A methionine stands out on this face of a ferritin/DPS-domain protein from Planctomycetia: an oily side chain in a mostly helical patch crowded with glutamates. The binder is an antibody Fv, made of heavy and light variable domains.

The target: MSISTSDILNHISAIHTYSLAAYLRWTAPYFAPEQQEERETLDVIIADQERTVDKIGAMIIDMREVVIGGEFPLDYTSYHDLGFDYLLGKLIENETEIIEKVTKCVNALPEDSEFRAVAEEVLGNDKAHLEMLQELQDGAATA

The starting antibody: VH: QVQLVQSGAEVKKPGASVKVSCKASGYTESVKTINWVRQAPGQGLEWMGLIKFKSGETNYAQKLQGRVTMTTDTSTSTAYMELRSLRSDDTAVYYCARLRISIPSAYWGQGTLVTVSS VL: DIQMTQSPSSLSASVGDRVTITCKASQNIYNRLGWYQQKPGKAPKRLIYSASRLQSGVPSRFSGSGSGTEFTLTISNLQPEDFATYYCQQGYDGTITFGQGTKLEIK

The two are predicted to dock like this:
Amino acid sequence: MSISTSDILNHISAIHTYSLAAYLRWTAPYFAPEQQEERETLDVIIADQERTVDKIGAMIIDMREVVIGGEFPLDYTSYHDLGFDYLLGKLIENETEIIEKVTKCVNALPEDSEFRAVAEEVLGNDKAHLEMLQELQDGAATA
Amino acid sequence: QVQLVQSGAEVKKPGASVKVSCKASGYTESVKTINWVRQAPGQGLEWMGLIKFKSGETNYAQKLQGRVTMTTDTSTSTAYMELRSLRSDDTAVYYCARLRISIPSAYWGQGTLVTVSS
Amino acid sequence: DIQMTQSPSSLSASVGDRVTITCKASQNIYNRLGWYQQKPGKAPKRLIYSASRLQSGVPSRFSGSGSGTEFTLTISNLQPEDFATYYCQQGYDGTITFGQGTKLEIK
Repeated sequence: MSISTSDILNHISAIHTYSLAAYLRWTAPYFAPEQQEERETLDVIIADQERTVDKIGAMIIDMREVVIGGEFPLDYTSYHDLGFDYLLGKLIENETEIIEKVTKCVNALPEDSEFRAVAEEVLGNDKAHLEMLQELQDGAATA
Repeated sequence: QVQLVQSGAEVKKPGASVKVSCKASGYTESVKTINWVRQAPGQGLEWMGLIKFKSGETNYAQKLQGRVTMTTDTSTSTAYMELRSLRSDDTAVYYCARLRISIPSAYWGQGTLVTVSS
Repeated sequence: DIQMTQSPSSLSASVGDRVTITCKASQNIYNRLGWYQQKPGKAPKRLIYSASRLQSGVPSRFSGSGSGTEFTLTISNLQPEDFATYYCQQGYDGTITFGQGTKLEIK
């Protein structure tokens, strides 16, 4: 049984609707006064993910399909009231996971389709978000 | 708000060196990298390089390799740019700036005029 | 290094006009492009970041578009204060490259 295009698009939408960044919009993590760029980085990522969800949702509706809801992972409840320094590592892990999942979605979409082209744009945005988070780790040790 | 305040104007002779300072004030720990950009009279903007404030890691423009050194002093929240073996075409306004292209925050120092004349 | 080619180098226009300035990158820089305005004797002021995102306090008659290798700054309904020099800037590969600038003059 093959997975439909609308199922793949709904998966892409859910990945960005229920991301850690999206969750942290609701819980408003603590930012120290010197962490203005960190706050701005999170805000930009959230805004981009919302645009992705809106675009993908419109495509699903244009296909006369249903946008399917979901939920945040229960693990995210452990991130309430934490400082952004701790959460940055978790955001990098989550964004890496998003890239892996979206890559699989891109590969599952028909070649030369408008849907694959949009999913590739989404993947490019997700990779840019990972780079933005990694830029905040100035002077951080690497393995 | 973060502000970048630069050292004052300098007049130098060819062959000398100049060291321009750029002090961050306000939320100084928020400054991650500092770019240096110069502009000769009537000319465009030329990127000179960047320095990561805490690690001291640098990336210099190829044109200036070997002539430029950038450093930081984290205890004073100050970045420095030293340009050696000055020539008359190094006459320019030198800016320090925080220029992350992906976020709304951007900061420019007020500029430092360096005049190189014989 | 990533080369940025900005066009035109100068442009004459009247108040109320719509103008377009183009910037081309030598390789894919995704949306890692900014647009700056500079008036004589002043530091540059960033108008647009991430190719299309307007800085706070910048009038909505300014807009940016494009991705990949070709980018456009559009100024609609030109005002007297818009006559200045404009630069694009890439910030993709750990370096920064500016376009050579576009001087926008009153006709």

All structures and binding effects here are computational estimates, untested by experiment. Numbering runs sequentially along each chain, with no antibody scheme. Binder residues are labelled heavy or light, and the rest belong to the target.

That methionine is M132. In the starting design, which serves as the first lead, heavy CDR3 reaches from M132 to the helix carrying Q36, E37, E40 and T41, while light R32 pairs with E131 and E135.

## Tryptophan at heavy 103

The first design carries heavy I103->W and is predicted to underperform the current lead by a wide margin. The isoleucine, in CDR3, rests against E37, E40 and T41. With tryptophan, no reliable binding arrangement emerges, so there are no new contacts to inspect. The large ring may simply not fit against this helix.

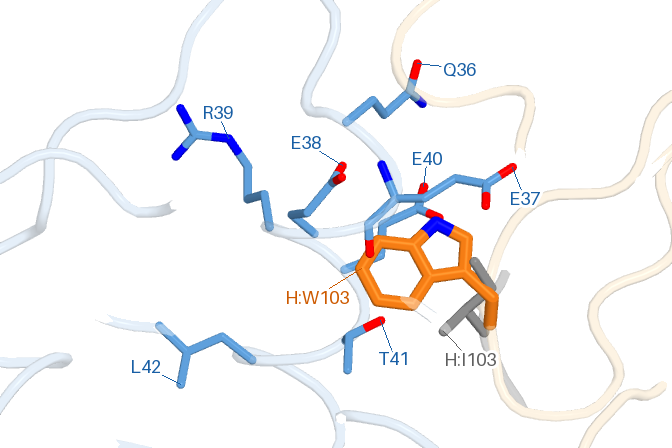
Heavy I103->W overlaid on the earlier design's pose near E37, E40 and T41, with the old side chain gray, the new one orange and target residues blue. These views use one predicted model apiece and draw its polar contacts as dashes; the text goes by what most predictions agree on, which may be fewer bonds.

## Heavy 53 and light 92

With heavy F53->L + light Y92->R in place, the binder outperforms the current lead in the prediction. In light CDR3, a tyrosine that only grazes E131 becomes an arginine that forms a salt bridge with it. Light Y30 also settles against K127 and A128, while heavy Y27 leaves P33.

Heavy 53 makes no lasting target contact as either residue. The new charge pair is a plausible source of the gain, but neither substitution is tested alone. Both carry forward.

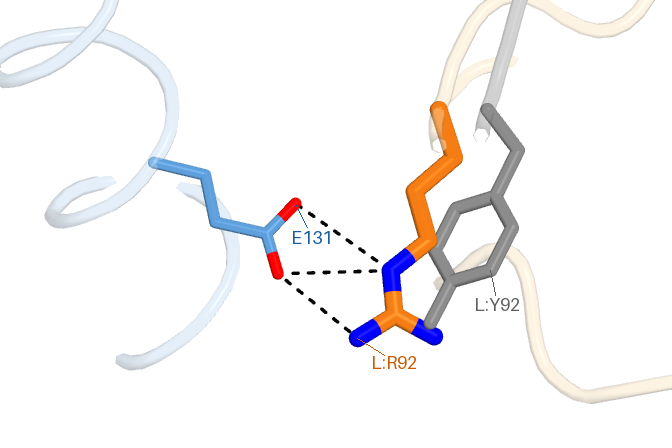
Light Y92->R beside E131.

## Heavy 100 and light 91

When heavy R100->K + light G91->S is introduced, predicted binding is essentially unchanged. Heavy R100 ties both sides of the site together: it hydrogen-bonds to T41 and the M132 backbone, pairs with E135 and leans on L136. Lysine trades all this for a salt bridge with E37, which heavy R98 also now lies against. Light 91 has no consistent contact either way.

A positive charge with a different acidic partner may be enough here. The lead stays as it is.

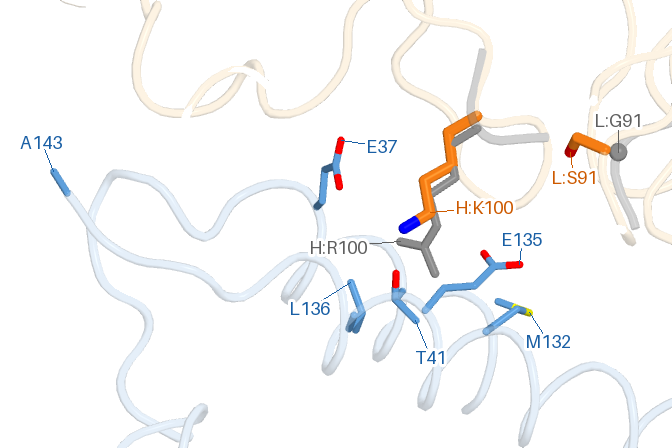
Heavy R100->K + light G91->S, with E37, T41, M132 and E135 among the target residues shown.

## Arginine at heavy 105

With heavy S105->R installed, the design is expected to be an inferior binder. The serine, in CDR3, hydrogen-bonds to Q36 and E40, and its backbone also bonds to E40. Arginine keeps a bond to Q36 and makes a salt bridge with E40, but the backbone bond disappears. A long side chain may hold the loop away from the helix, at a cost the charge pair does not repay.

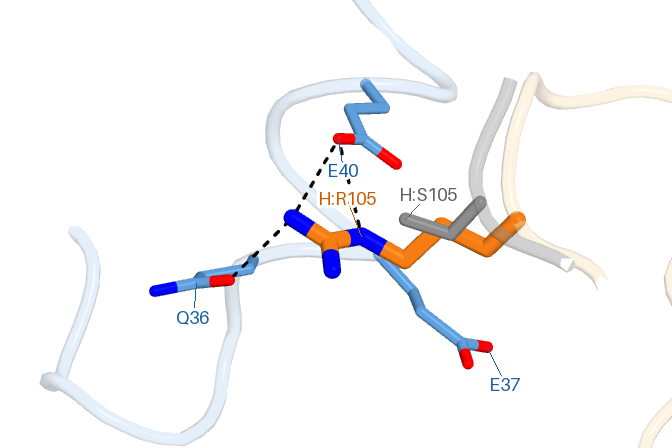
Heavy S105->R near Q36, E37 and E40.

## Asparagine at heavy 105

Set against the current lead, the heavy S105->N variant has inferior predicted binding. Asparagine is polar and only modestly larger than serine, yet it loses the hydrogen bonds to Q36 and E40 and merely brushes E37 and E40. The position seems to depend on serine's short reach as well as its polarity.

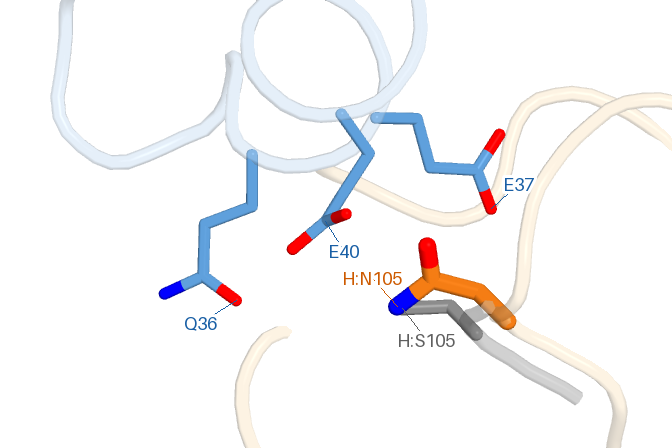
Heavy S105->N with Q36, E37 and E40.

## Heavy 100 and light 30

This design carries heavy R100->Y + light Y30->K and is predicted to underperform the current lead. Tyrosine replaces the arginine's polar network with simple contact against E135 and G139. In light CDR1, lysine gives up the ring's fit against G124, K127 and A128 for a salt bridge with E131 and a bond to the A143 backbone.

The antibody repositions, gaining hydrogen bonds around E135, L136 and G139 but losing the heavy K32 salt bridge to E38 and the heavy I103 contact with E37. Removing the charge at heavy 100 could explain the decline, though the light substitution may contribute.

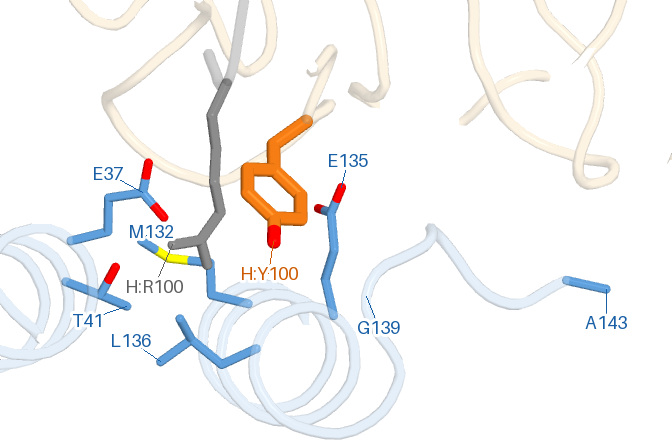
Heavy R100->Y amid T41, M132, E135 and G139.

## Heavy 98 and 103

With heavy R98->Q + heavy I103->A in place, the modelled binder falls far behind the current lead. Glutamine loses the arginine's salt bridge to E37, and alanine retains only a faint touch on E37 where isoleucine also covered E40 and T41. The antibody sits differently, and although heavy S102 finds E135, heavy R100 loses its bonds to T41 and M132. Both substitutions loosen the hold on the same helix, so their effects cannot be separated.

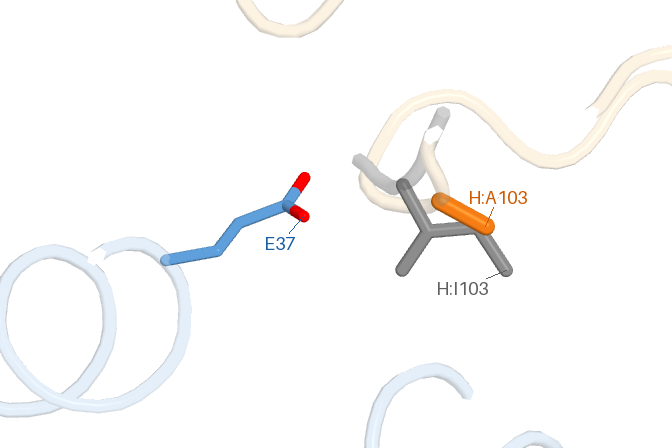
Heavy I103->A near E37, with the old binder overlaid on the new pose.

## Heavy 105 and light 53

When heavy S105->Y + light R53->T is introduced, predicted binding weakens. Tyrosine lies against Q36 and E40 and hydrogen-bonds to both but, like arginine and asparagine, lacks serine's backbone bond to E40. In light CDR2, threonine loses the salt bridge to D48, along with an unfavorable closeness to R51. Either loss could matter, and the missing backbone bond is common to every replacement at heavy 105.

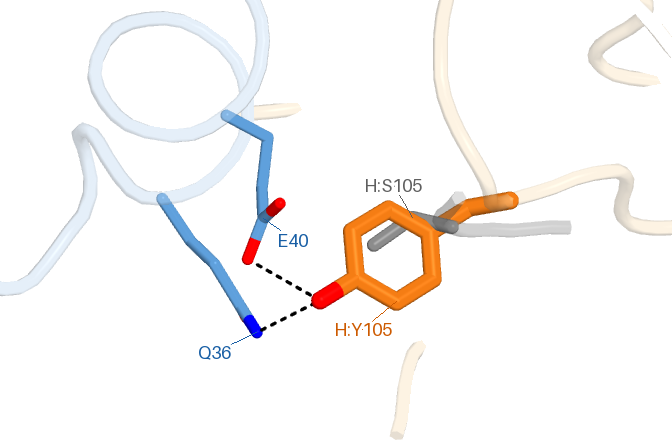
Heavy S105->Y beside Q36 and E40.

## Heavy 102 and 103

With heavy S102->F + heavy I103->H installed, the design is expected to be a far inferior binder. Locally it looks reasonable: phenylalanine adds A128 to the serine's contact with M132, and histidine keeps the isoleucine's partners while hydrogen-bonding to T41.

Nearby, however, heavy R100 loses its bonds to T41 and M132, and heavy E29 leaves E34. Heavy T33 and heavy R98 pick up E135. The rings may crowd CDR3 into a less favorable arrangement.

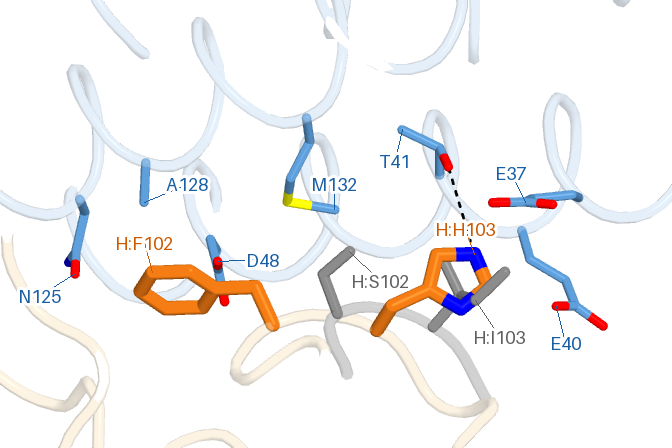
Heavy I103->H + heavy S102->F with E37, E40, T41, A128 and M132.

## Isoleucine at light 32

Compared with the current lead, the light R32->I variant is about equal in predicted binding. This CDR1 arginine forms salt bridges with E131 and E135, whereas isoleucine rests against A128. The backbone of light D93 gains a hydrogen bond to E131. The new contacts may offset the old, or these salt bridges may be worth little in competition with water. The substitution is not kept.

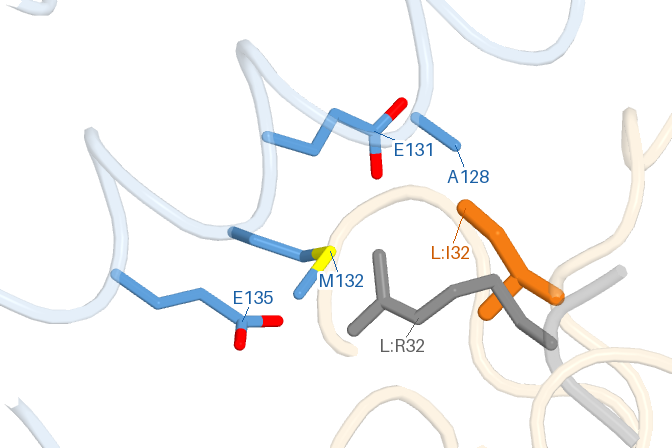
Light R32->I near A128, E131 and E135.

## Heavy 50 and 102

Here the binder carries heavy L50->T + heavy S102->N and is predicted to outperform the current lead. Asparagine lies against M132 just as serine does, and heavy 50, in CDR2, has no persistent target contact before or after. The additions are on the other chain, where light R32 reaches A128 and light S52 hydrogen-bonds to R51.

A subtle change in seating is possible, but the contacts do not reveal which substitution helps. Both join the lead.

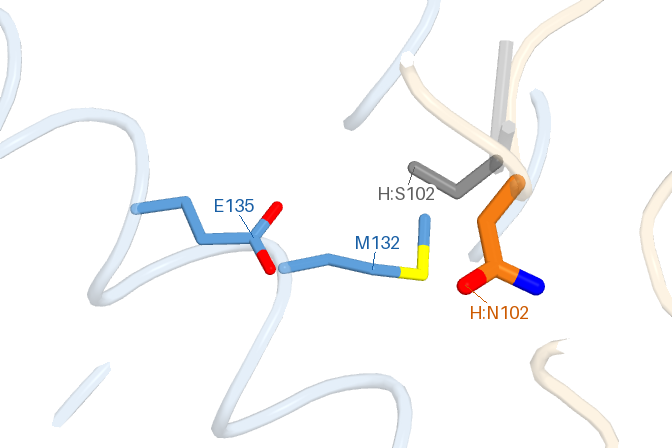
Heavy S102->N beside M132 and E135.

## Light 32 in a new background

With light R32->I in place on this updated lead, the binder outperforms it in the prediction. Again the salt bridges to E131 and E135 go, leaving isoleucine against the small, nonpolar A128. Light S52 loses its bond to R51, and light R92 fits less closely against E131. Across the interface, D138 gains hydrogen bonds from the heavy K54 backbone and from both backbone and side chain of heavy S55.

The substitution carries forward. It was neutral before heavy 50 and 102 changed, so its value appears to depend on the rest of the antibody.

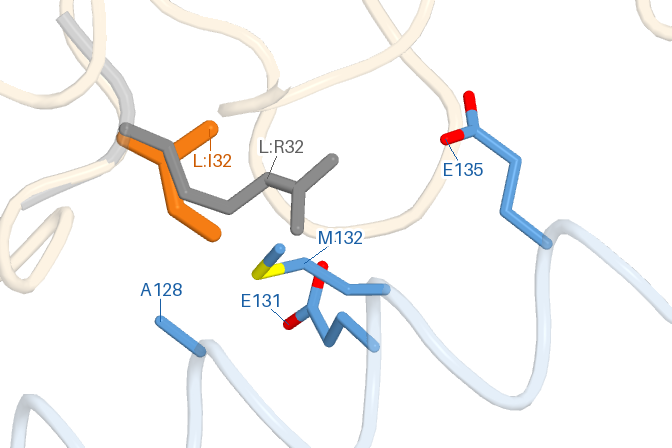
Light R32->I with A128, E131, M132 and E135.

## Heavy 54 and 102

When heavy K54->E + heavy N102->Y is introduced, predicted binding weakens sharply. Glutamate loses the lysine's hold on D138 and only skims G139, while heavy K52 and heavy S55 also let go of D138. Placing an acid near an aspartate plausibly repels the loop. Tyrosine still contacts M132, but its bulk may add to the penalty.

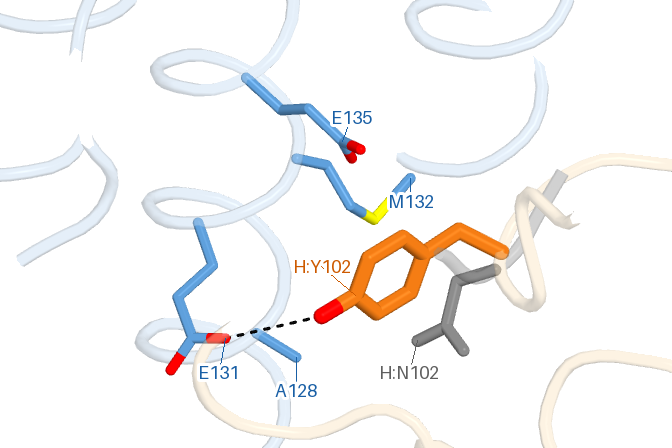
Heavy N102->Y near A128, E131, M132 and E135.

## Leucine at heavy 102

With heavy N102->L installed, the design is expected to be a much poorer binder. Leucine seems a natural partner for methionine, and it touches both M132 and A128. Yet heavy R100 loses its bonds to T41 and M132 and its contact with L136.

This single substitution echoes the phenylalanine design. A bulky hydrophobic residue here appears to disturb the surrounding loop more than its extra contact is worth.

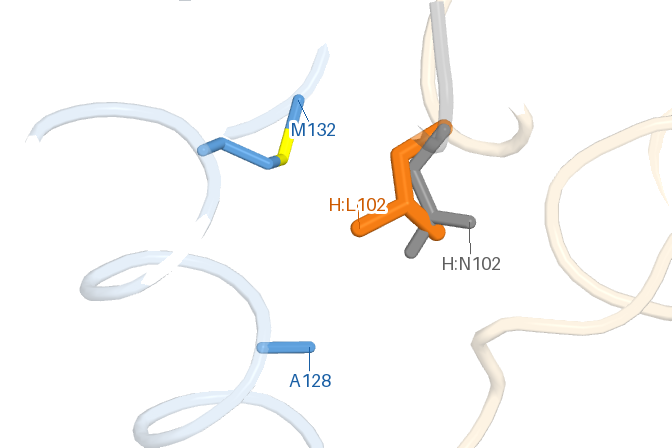
Heavy N102->L beside A128 and M132.

## Heavy 52 and light 93

Against the current lead, the heavy K52->Y + light D93->H variant shows inferior predicted binding. The lysine hydrogen-bonds to the Q137 backbone and lies against D138, which tyrosine hardly reaches. Heavy K54 and heavy S55 lose their bonds to D138 too. Histidine removes a like-charge clash between light D93 and E131, but also the backbone bond to that glutamate. Both edges of the contact loosen, and either could be responsible.

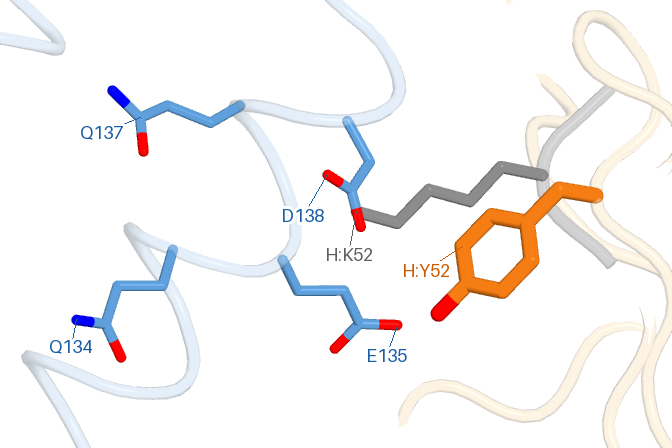
Heavy K52->Y near Q134, E135, Q137 and D138.

## Threonine at heavy 55

This design carries heavy S55->T and is predicted to roughly match the current lead. Threonine only grazes G139, and the hydrogen bonds from heavy 54 and 55 to D138 vanish. The contacts do not explain why this costs so little, and the result cautions against crediting those bonds for earlier gains or losses. Serine stays.

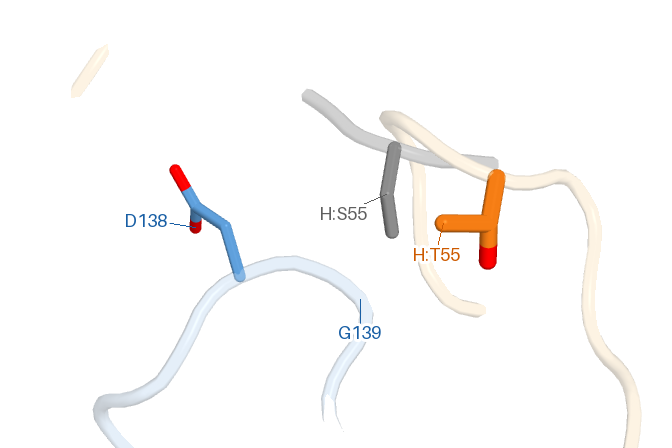
Heavy S55->T beside D138 and G139.

## What the predictions favor

The best design overall combines heavy L50->T + heavy F53->L + heavy S102->N + light R32->I + light Y92->R. It is predicted to bind far better than the start, with a confidently modelled interface.

Its sequences: VH: QVQLVQSGAEVKKPGASVKVSCKASGYTESVKTINWVRQAPGQGLEWMGTIKLKSGETNYAQKLQGRVTMTTDTSTSTAYMELRSLRSDDTAVYYCARLRINIPSAYWGQGTLVTVSS VL: DIQMTQSPSSLSASVGDRVTITCKASQNIYNILGWYQQKPGKAPKRLIYSASRLQSGVPSRFSGSGSGTEFTLTISNLQPEDFATYYCQQGRDGTITFGQGTKLEIK

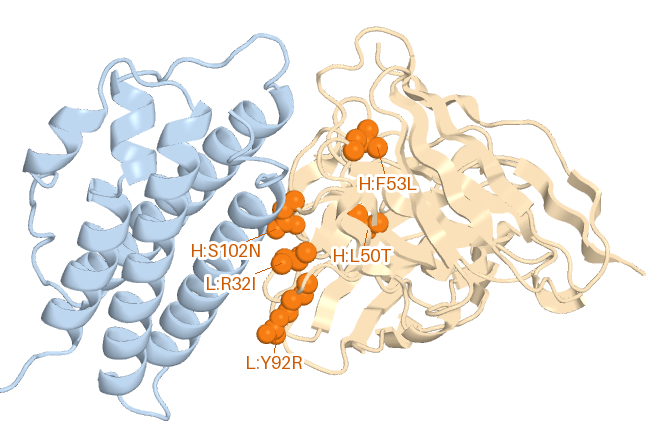
The whole final complex, with the target pale blue, the binder pale orange and side chains that differ from the start as orange spheres.

The predictions favor a heavy CDR3 that sits close against the helices. Keep isoleucine at heavy 103 against E37, E40 and T41, and serine at heavy 105 for Q36 and E40. Beside M132, heavy 102 suits a small polar residue, asparagine or serine. Positive charge at heavy 98 and 100 complements E37 and E135, with lysine apparently tolerated at heavy 100.

Around that core, the favored design has lysines at heavy 52 and 54 near D138, tyrosine at light 30 over G124, K127 and A128, and arginine at light 53 facing D48, though none of these is tested alone. Light 32 can do better as an isoleucine against A128, given a suitable background.

Avoid rings at heavy 103, bulky hydrophobic residues at heavy 102, larger side chains at heavy 105 and, more tentatively, an acid near D138. Even on this acidic surface, the predictions favor a salt bridge only where it leaves the neighboring fit intact.